# A minibinder interface on a PemK/MazF family toxin

A tryptophan on one of the target's helices marked the site, with aliphatic side chains nearby and a strand beyond them. The target was a type II toxin-antitoxin system PemK/MazF family toxin from Eubacteriales, and the binder was a 73-residue miniprotein.

Target sequence: MFTPSKTTPKFGEIRWGYFTTDAVFPSDVHKYVGVHPYLIISNDRYNQVSGQCEAIAFTTKRFEKHNPVHVDFQIGEVEGLDMPSTLAVESRITARNIHFSDPIGTFTTENWKKAVPAILRQNPILRYMQPVNMKSEQVLA

Starting binder: SELNTEKYQNMSLREIAELFGLKFKLSDEELEEIEKKNPSIKNILAAAYTVIKKAKDKKEAKEIAKEIIKYLQ

Structure prediction before any mutation:
């Protein structure tokens, strides 16, 4: 049985999320009915004040075709996940905090290293950014 | 967690982008609206900067940065 959270989700936590077929998702991303792990990506103050958070689902579904917004993690690579799992960045949702369990893990720097490019690719803000008299070869310092 | 975003909480989006050597083509007012409507973006950018700074060498840092900006067209 799913156990709702006793704590407010925090940025970088991995939590179980539970959604039924009757749930109304506030976003246009794919709905993941049932129980799935989620990476919490919204900031702590937003999560606390709004009572909701933004999260990206993990799936153990295998994909035959490479998708640049899918980030694959091996067993043991992510705290709290005991199966090979794919972060499906297109499955980003905003949902009430009550849909999430207590944390089962937290993303490490190495986990973020794999995920950040995919997460930013899906965010339109990059279209408004330009290098300051520079090329990609300059170290972003 | 290894990722500490606390020191970036008081920075604006413009200030964080400058850590990457990037600038926004938006006004401060437009950026403030983006921050209000996008509760994840500052922390994701801070995470991006942190992973670049913690790269093992300049080659890895450039590869990470290249992946981030290859869609700036």
């Amino acid at each position: 049985m799913f156990t709702p959270s006793k704590t407010t989700p925090k940025f970088g936590e991995i939590r179980w999320g539970y959604f039924t077929t009757d749930a109304v998702f506030p976003s246009d991303v794919h709905k993941y009915v049932g129980v799935h792990p989620y990476l919490i990506i919204s900031n702590d103050r937003y999560n606390q004040v709004s009572g909701q958070c933004e999260a990206i689902a993990f799936t153990t579904k295998r994909f035959e075709k490479h998708n640049p917004v899918h980030v694959d993690f091996q067993i043991g690579e992510v705290e709290g996940l005991d199966m090979p799992s794919t972060l499906a960045v297109e499955s980003r949702i905003t949902a009430r905090n009550i849909h999430f369990s207590d944390p089962i893990g937290t993303f490490t720097t190495e986990n973020w290293k794999k995920a950040v490019p995919a997460i930013l690719r899906q965010n339109p803000i990059l279209r408004y950014m330009q290098p300051v008299n520079m090329k990609s070869e300059q170290v972003l310092a | 967690s290894e990722l500490n975003t606390e020191k970036y909480q008081n920075m604006s989006l413009r200030e964080i982008a400058e850590l990457f050597g990037l600038k926004f083509k938006l006004s401060d007012e437009e950026l403030e609206e983006i921050e209000k409507k996008n509760p994840s973006i500052k922390n994701i950018l801070a995470a991006a900067y942190t992973v670049i700074k913690k790269a093992k060498d300049k080659k890895e840092a450039k590869e990470i940065a290249k992946e981030i900006i290859k869609y700036l067209q």

All structures and binding outcomes here were computed, and none was measured. Each round made two substitutions in the incumbent, the best design up to that point, and was compared with it.

## The amino terminus, the paired strand and helix 2

In round 1, L3V/Y71G was annotated as affinity-enhancing in the prediction and became the incumbent. Val3 kept the leucine's packing on target Trp112 and added target Phe11. In helix 4, Gly71 gave up the tyrosine's hydrogen bond and packing with target Arg121, which were evidently dispensable. Neither substitution could be credited alone.

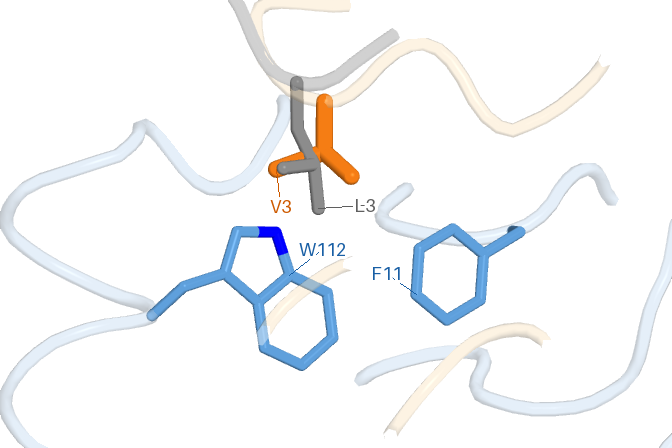
L3V beside target Phe11 and Trp112, with the old side chain gray, the new one orange and target residues blue. Throughout, dashed lines are the polar contacts of just the one model drawn; the text goes by what most predictions agree on, which may be fewer bonds.

Carrying L22F/K25S in round 2, the binder was essentially unchanged in predicted binding, and the incumbent stayed. Phe22 lay on target Met129, Gln130 and Pro131, as leucine had. Ser25 lost the lysine's packing but kept its backbone hydrogen bond to target Tyr128, a bond that needs no particular side chain.

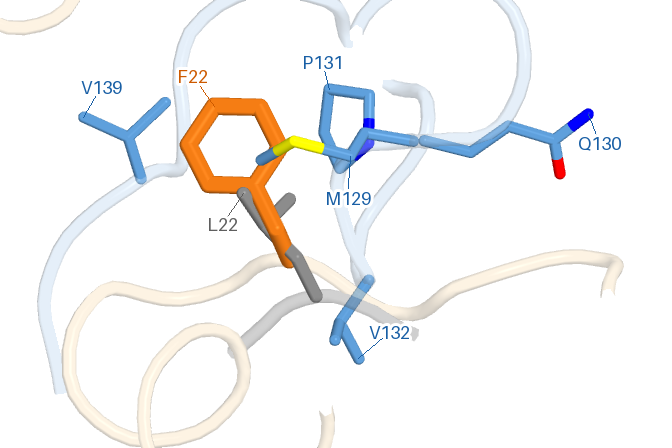
L22F with target Met129, Gln130 and Pro131.

The read on G21Q/L22Y in round 3 was a probable large loss in affinity. The variant could not be placed reliably, leaving no new contacts to interpret. Gly21 had made a backbone hydrogen bond to target Val132. Since position 22 had accepted a ring, the likelier culprits were the tyrosine's hydroxyl or the loss of glycine's backbone freedom.

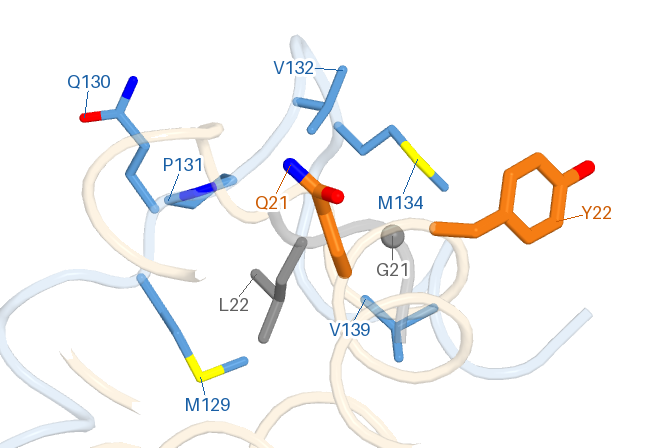
G21Q/L22Y laid onto the earlier pose, near target Met129 through Val132.

Adding S1A/I34W in round 4 was expected to weaken binding. Ala1 gained backbone hydrogen bonding to target Thr109, and Trp34 extended the isoleucine's contact with target Ile125 to Pro124. Val3 left target Phe11, but the contacts did not clearly explain the decline.

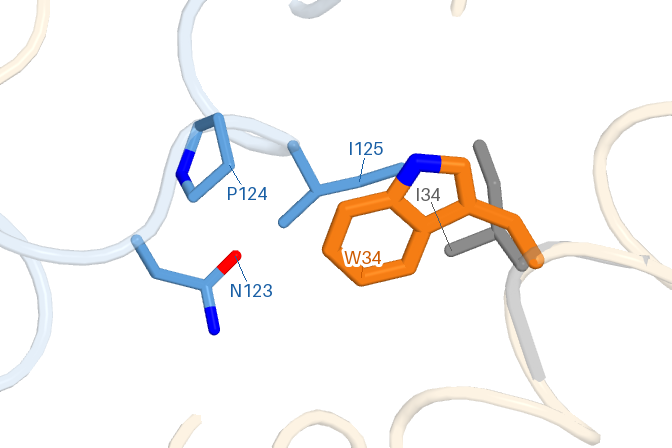
I34W with target Asn123, Pro124 and Ile125.

## The faces of helices 3 and 4

Round 5 introduced K54D/A65F, annotated as a predicted affinity enhancement and carried forward. Asp54 dropped the lysine's packing on target Thr109, while Phe65 rested on target Ser136 where alanine had met Leu140. The ring may have filled space at the rim or supported the binder's fold, though neither idea was tested separately.

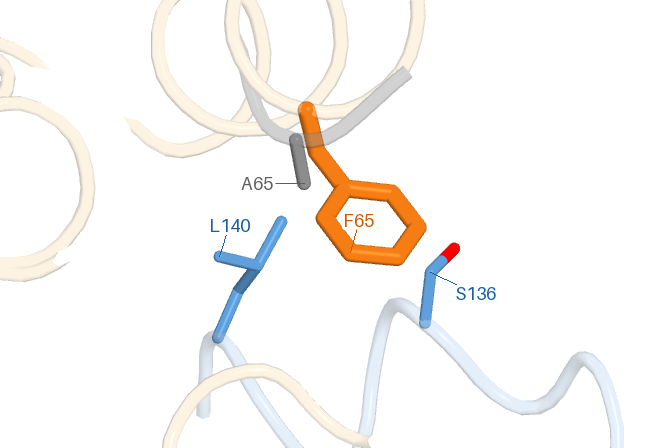
A65F with target Ser136 and Leu140.

With N43K/F65T in round 6, the binder was impaired in modelled binding. Lys43 retained the asparagine's contact with target Phe11 and also reached the target's own Asn43. Thr65 packed on target Val139 instead of Ser136, replacing a broad ring with a small, branched side chain less suited to a helix.

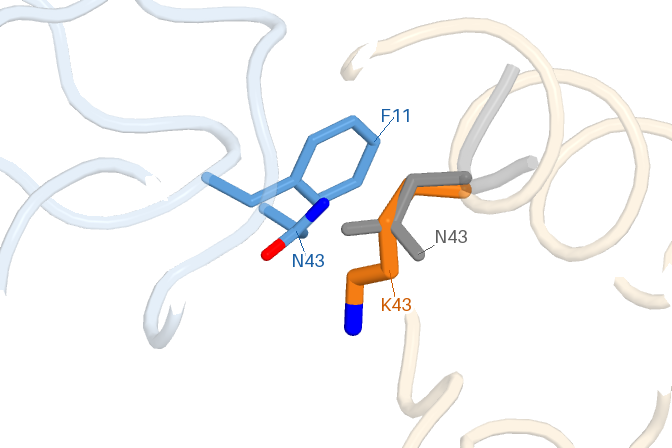
Binder substitution N43K with target Phe11 and Asn43.

In round 7, L19F/F65T read as a probable loss in affinity. Position 19 only grazed target Val139 with either side chain, and Thr65 again traded target Ser136 for Val139. Two declines sharing F65T suggested that the phenylalanine was useful.

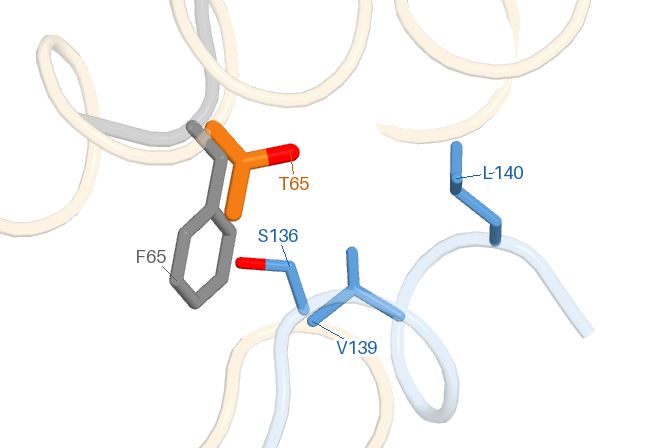
F65T with target Ser136, Val139 and Leu140.

Adding N38D/I44L in round 8 was predicted to tighten binding, and this variant became the incumbent. Asp38 gained a hydrogen bond to target Asn123 that asparagine had lacked, despite lying near the like charge of target Glu54. Leu44 kept target Trp112 and Ile119 but lost Phe11, Ile41 and Leu120, while binder Leu45 and Ala48 settled onto target Leu120 and Val116. Helix 3 may have seated better, or the new bond may have helped.

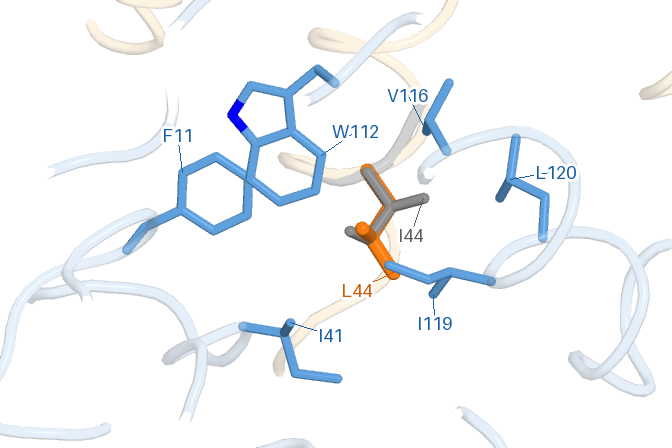
I44L among target Phe11, Ile41, Trp112, Ile119 and Leu120.

The annotation for A55V/E67N in round 9 was a predicted reduction in affinity. Val55 lost the alanine's faint contact with target Lys113. Asn67 still packed on target Pro117, but the glutamate's salt bridge and the backbone hydrogen bond to target Arg121 disappeared. Removing a negative charge beside that arginine was a plausible cost.

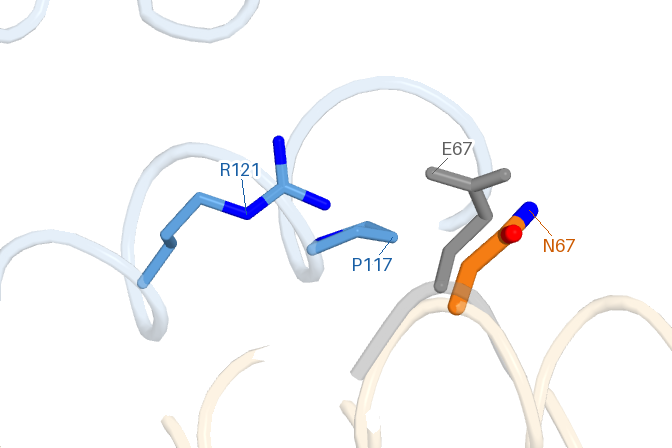
E67N with target Pro117 and Arg121.

Carrying A48F/V51I in round 10, the binder was severely impaired in computed binding. Phe48 reached beyond target Val116 to Leu120, and Ile51 added Val116 to the valine's contacts with target Trp112 and Lys113. Binder Ala47 lost Trp112, suggesting that the extra bulk crowded a closely fitted helix.

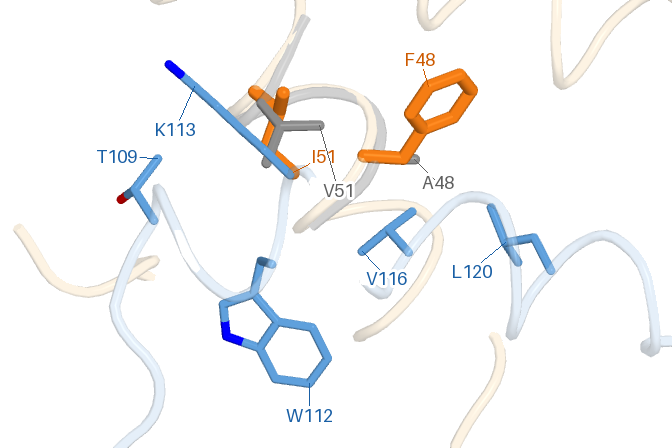
A48F/V51I against target Trp112, Lys113, Val116 and Leu120.

The read on I52Y/I68S in round 11 was a probable steep drop in affinity. Tyr52 packed on target Leu140, where isoleucine had merely brushed Val139. Ser68 lost the isoleucine's packing on target Pro117 and Leu120, probably being too small and polar to cover that hydrophobic patch.

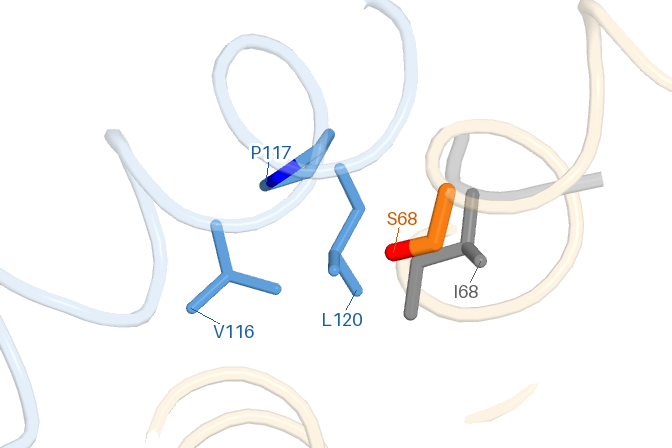
I68S with target Val116, Pro117 and Leu120.

## The flanks, loops and helical faces

Adding I34W/L72F in round 12 was expected to make little difference, and the incumbent stayed. Trp34 spread from target Ile125 to Pro124 and Tyr128. Phe72 reproduced the leucine's packing on target Leu126, Met129, Gln130 and Pro131. As in round 4, broader contact at position 34 came with no predicted gain.

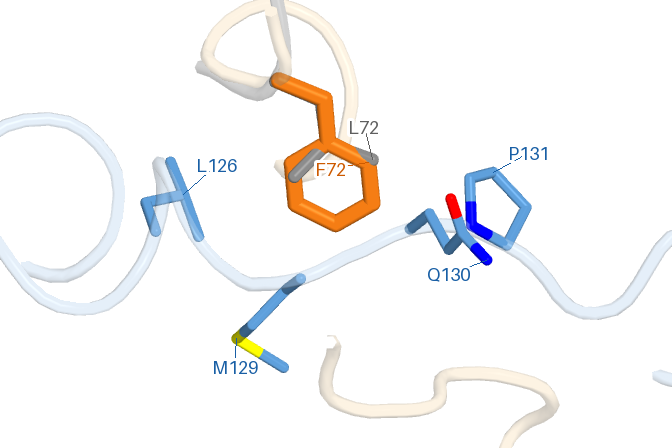
L72F with target Leu126, Met129, Gln130 and Pro131.

In round 13, P39W/G71T was annotated as likely affinity-reducing. Trp39 preserved the backbone hydrogen bonding to target Asn43 and the contact with Tyr46, but lost the proline's packing on target Ser42 and Glu54. Thr71 packed on target Arg121, which glycine had only skimmed. The compact, rigid proline may have shaped the loop entering helix 3.

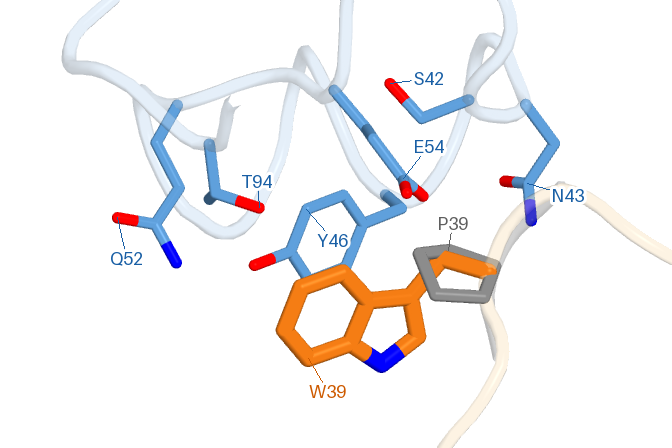
P39W with target Ser42, Asn43, Tyr46 and Glu54.

Carrying T50Y/I68P in round 14, the binder was greatly impaired in predicted binding. Tyr50 gained only a glancing contact with target Thr109. Pro68 lost target Pro117 and Leu120, and neighbouring binder Glu67 also left Pro117. Proline probably distorted helix 4 while, like serine, leaving the hydrophobic patch uncovered.

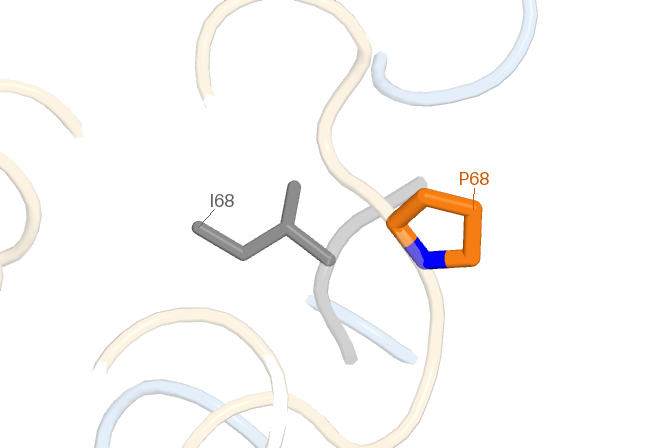
I68P with the old binder laid onto the new pose and no target residue near enough to draw.

Round 15 tested I34Y/P39L, read as a probable loss in affinity. Tyr34 added target Tyr128 to the existing Ile125 contact. Leu39, like tryptophan, kept target Asn43 and Tyr46 but lost Ser42 and Glu54, strengthening the case for proline.

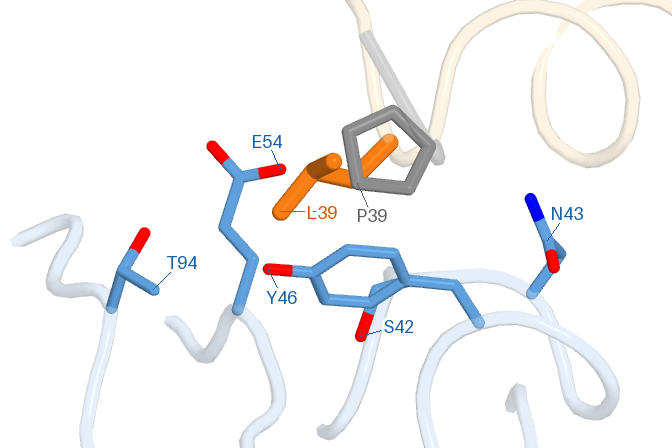
P39L with target Ser42, Asn43, Tyr46 and Glu54.

Adding K25V/E67Y in round 16 was predicted to weaken binding. Val25 retained the lysine's contacts with target Tyr128 and Gln130. Tyr67 kept target Pro117 but, like asparagine, forfeited both bonds to Arg121, again pointing to the glutamate's charge.

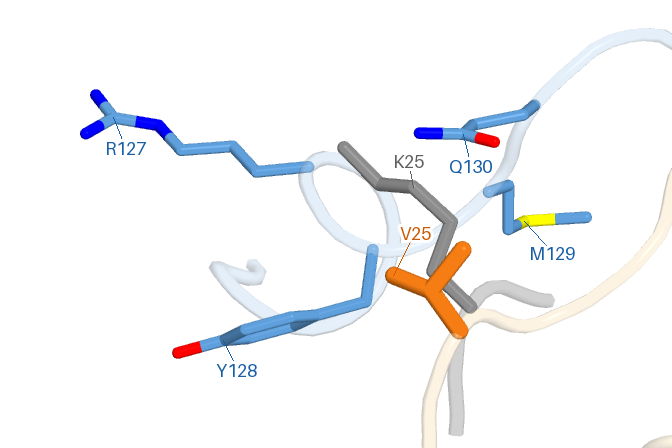
K25V beside target Arg127, Tyr128, Met129 and Gln130.

The predicted annotation for V51L/F65K in round 17 was affinity-reducing. Leu51 added target Val116, as isoleucine had. Lys65 packed on target Leu140, whereas the incumbent's Phe65 by then only brushed Val139. Crowding at position 51 was possible, and any benefit of the phenylalanine seemed to lie outside direct contact.

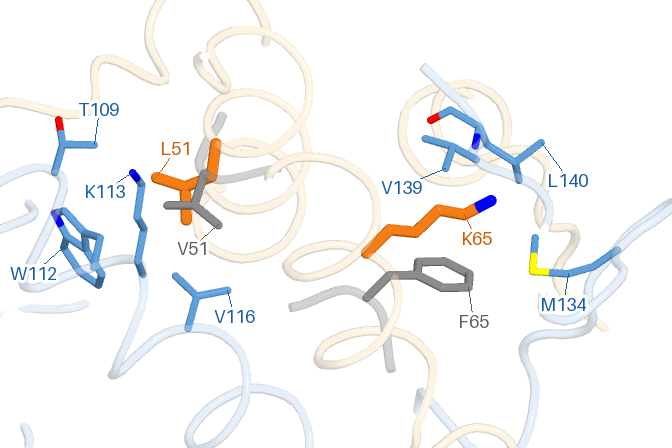
V51L/F65K with target Trp112, Lys113, Val116, Val139 and Leu140.

With A48I/F65L in round 18, the binder was sharply impaired in modelled binding. Ile48 added target Leu120 to Val116, and Leu65 packed on target Ser136 and Leu140. However, binder Leu45 lost Leu120, and Asp38 lost its hydrogen bond to target Asn123. As with phenylalanine, bulk at position 48 may have disturbed the seating of helix 3.

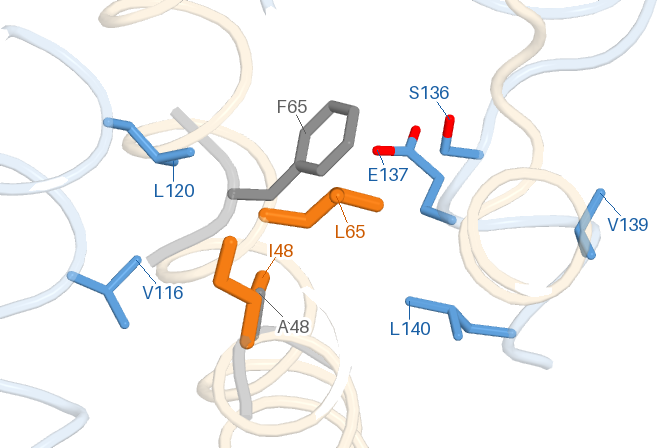
A48I/F65L with target Val116, Leu120, Ser136 and Leu140.

## The assembled interface

The best design came from round 8 and carried L3V/N38D/I44L/K54D/A65F/Y71G. It had a confidently modelled interface and was predicted to bind far better than the starting design.

Final binder: SEVNTEKYQNMSLREIAELFGLKFKLSDEELEEIEKKDPSIKNLLAAAYTVIKDAKDKKEAKEIFKEIIKGLQ

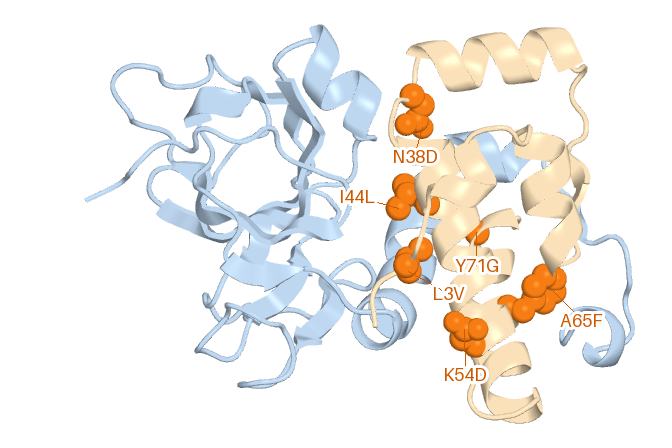
The final complex, with the target pale blue, the binder pale orange and side chains differing from the start as orange spheres.

## What the target wanted

The predictions favored a close hydrophobic fit over target Trp112, Val116, Pro117, Ile119 and Leu120, supplied by binder Leu44, Leu45, Ala47, Ala48, Val51 and Ile68. They favored keeping position 48 small, position 51 no larger than valine, and position 68 hydrophobic and compatible with a helix.

Along target Tyr128 to Val132, the favored design paired its backbone through binder Gly21, Lys23 and Lys25, with leucine or phenylalanine tolerated at 22 and 72. Around this core, the predictions favored Pro39 against target Ser42 and Tyr46, Asp38 near target Asn123, acidic Glu67 facing target Arg121, and Phe65 at the rim.

The changes to avoid were extra bulk on the contact face of helix 3, serine or proline at 68, loss of charge at 67, replacement of Pro39 or Phe65, and G21Q/L22Y. Because substitutions came in pairs, each single-position preference remained an inference.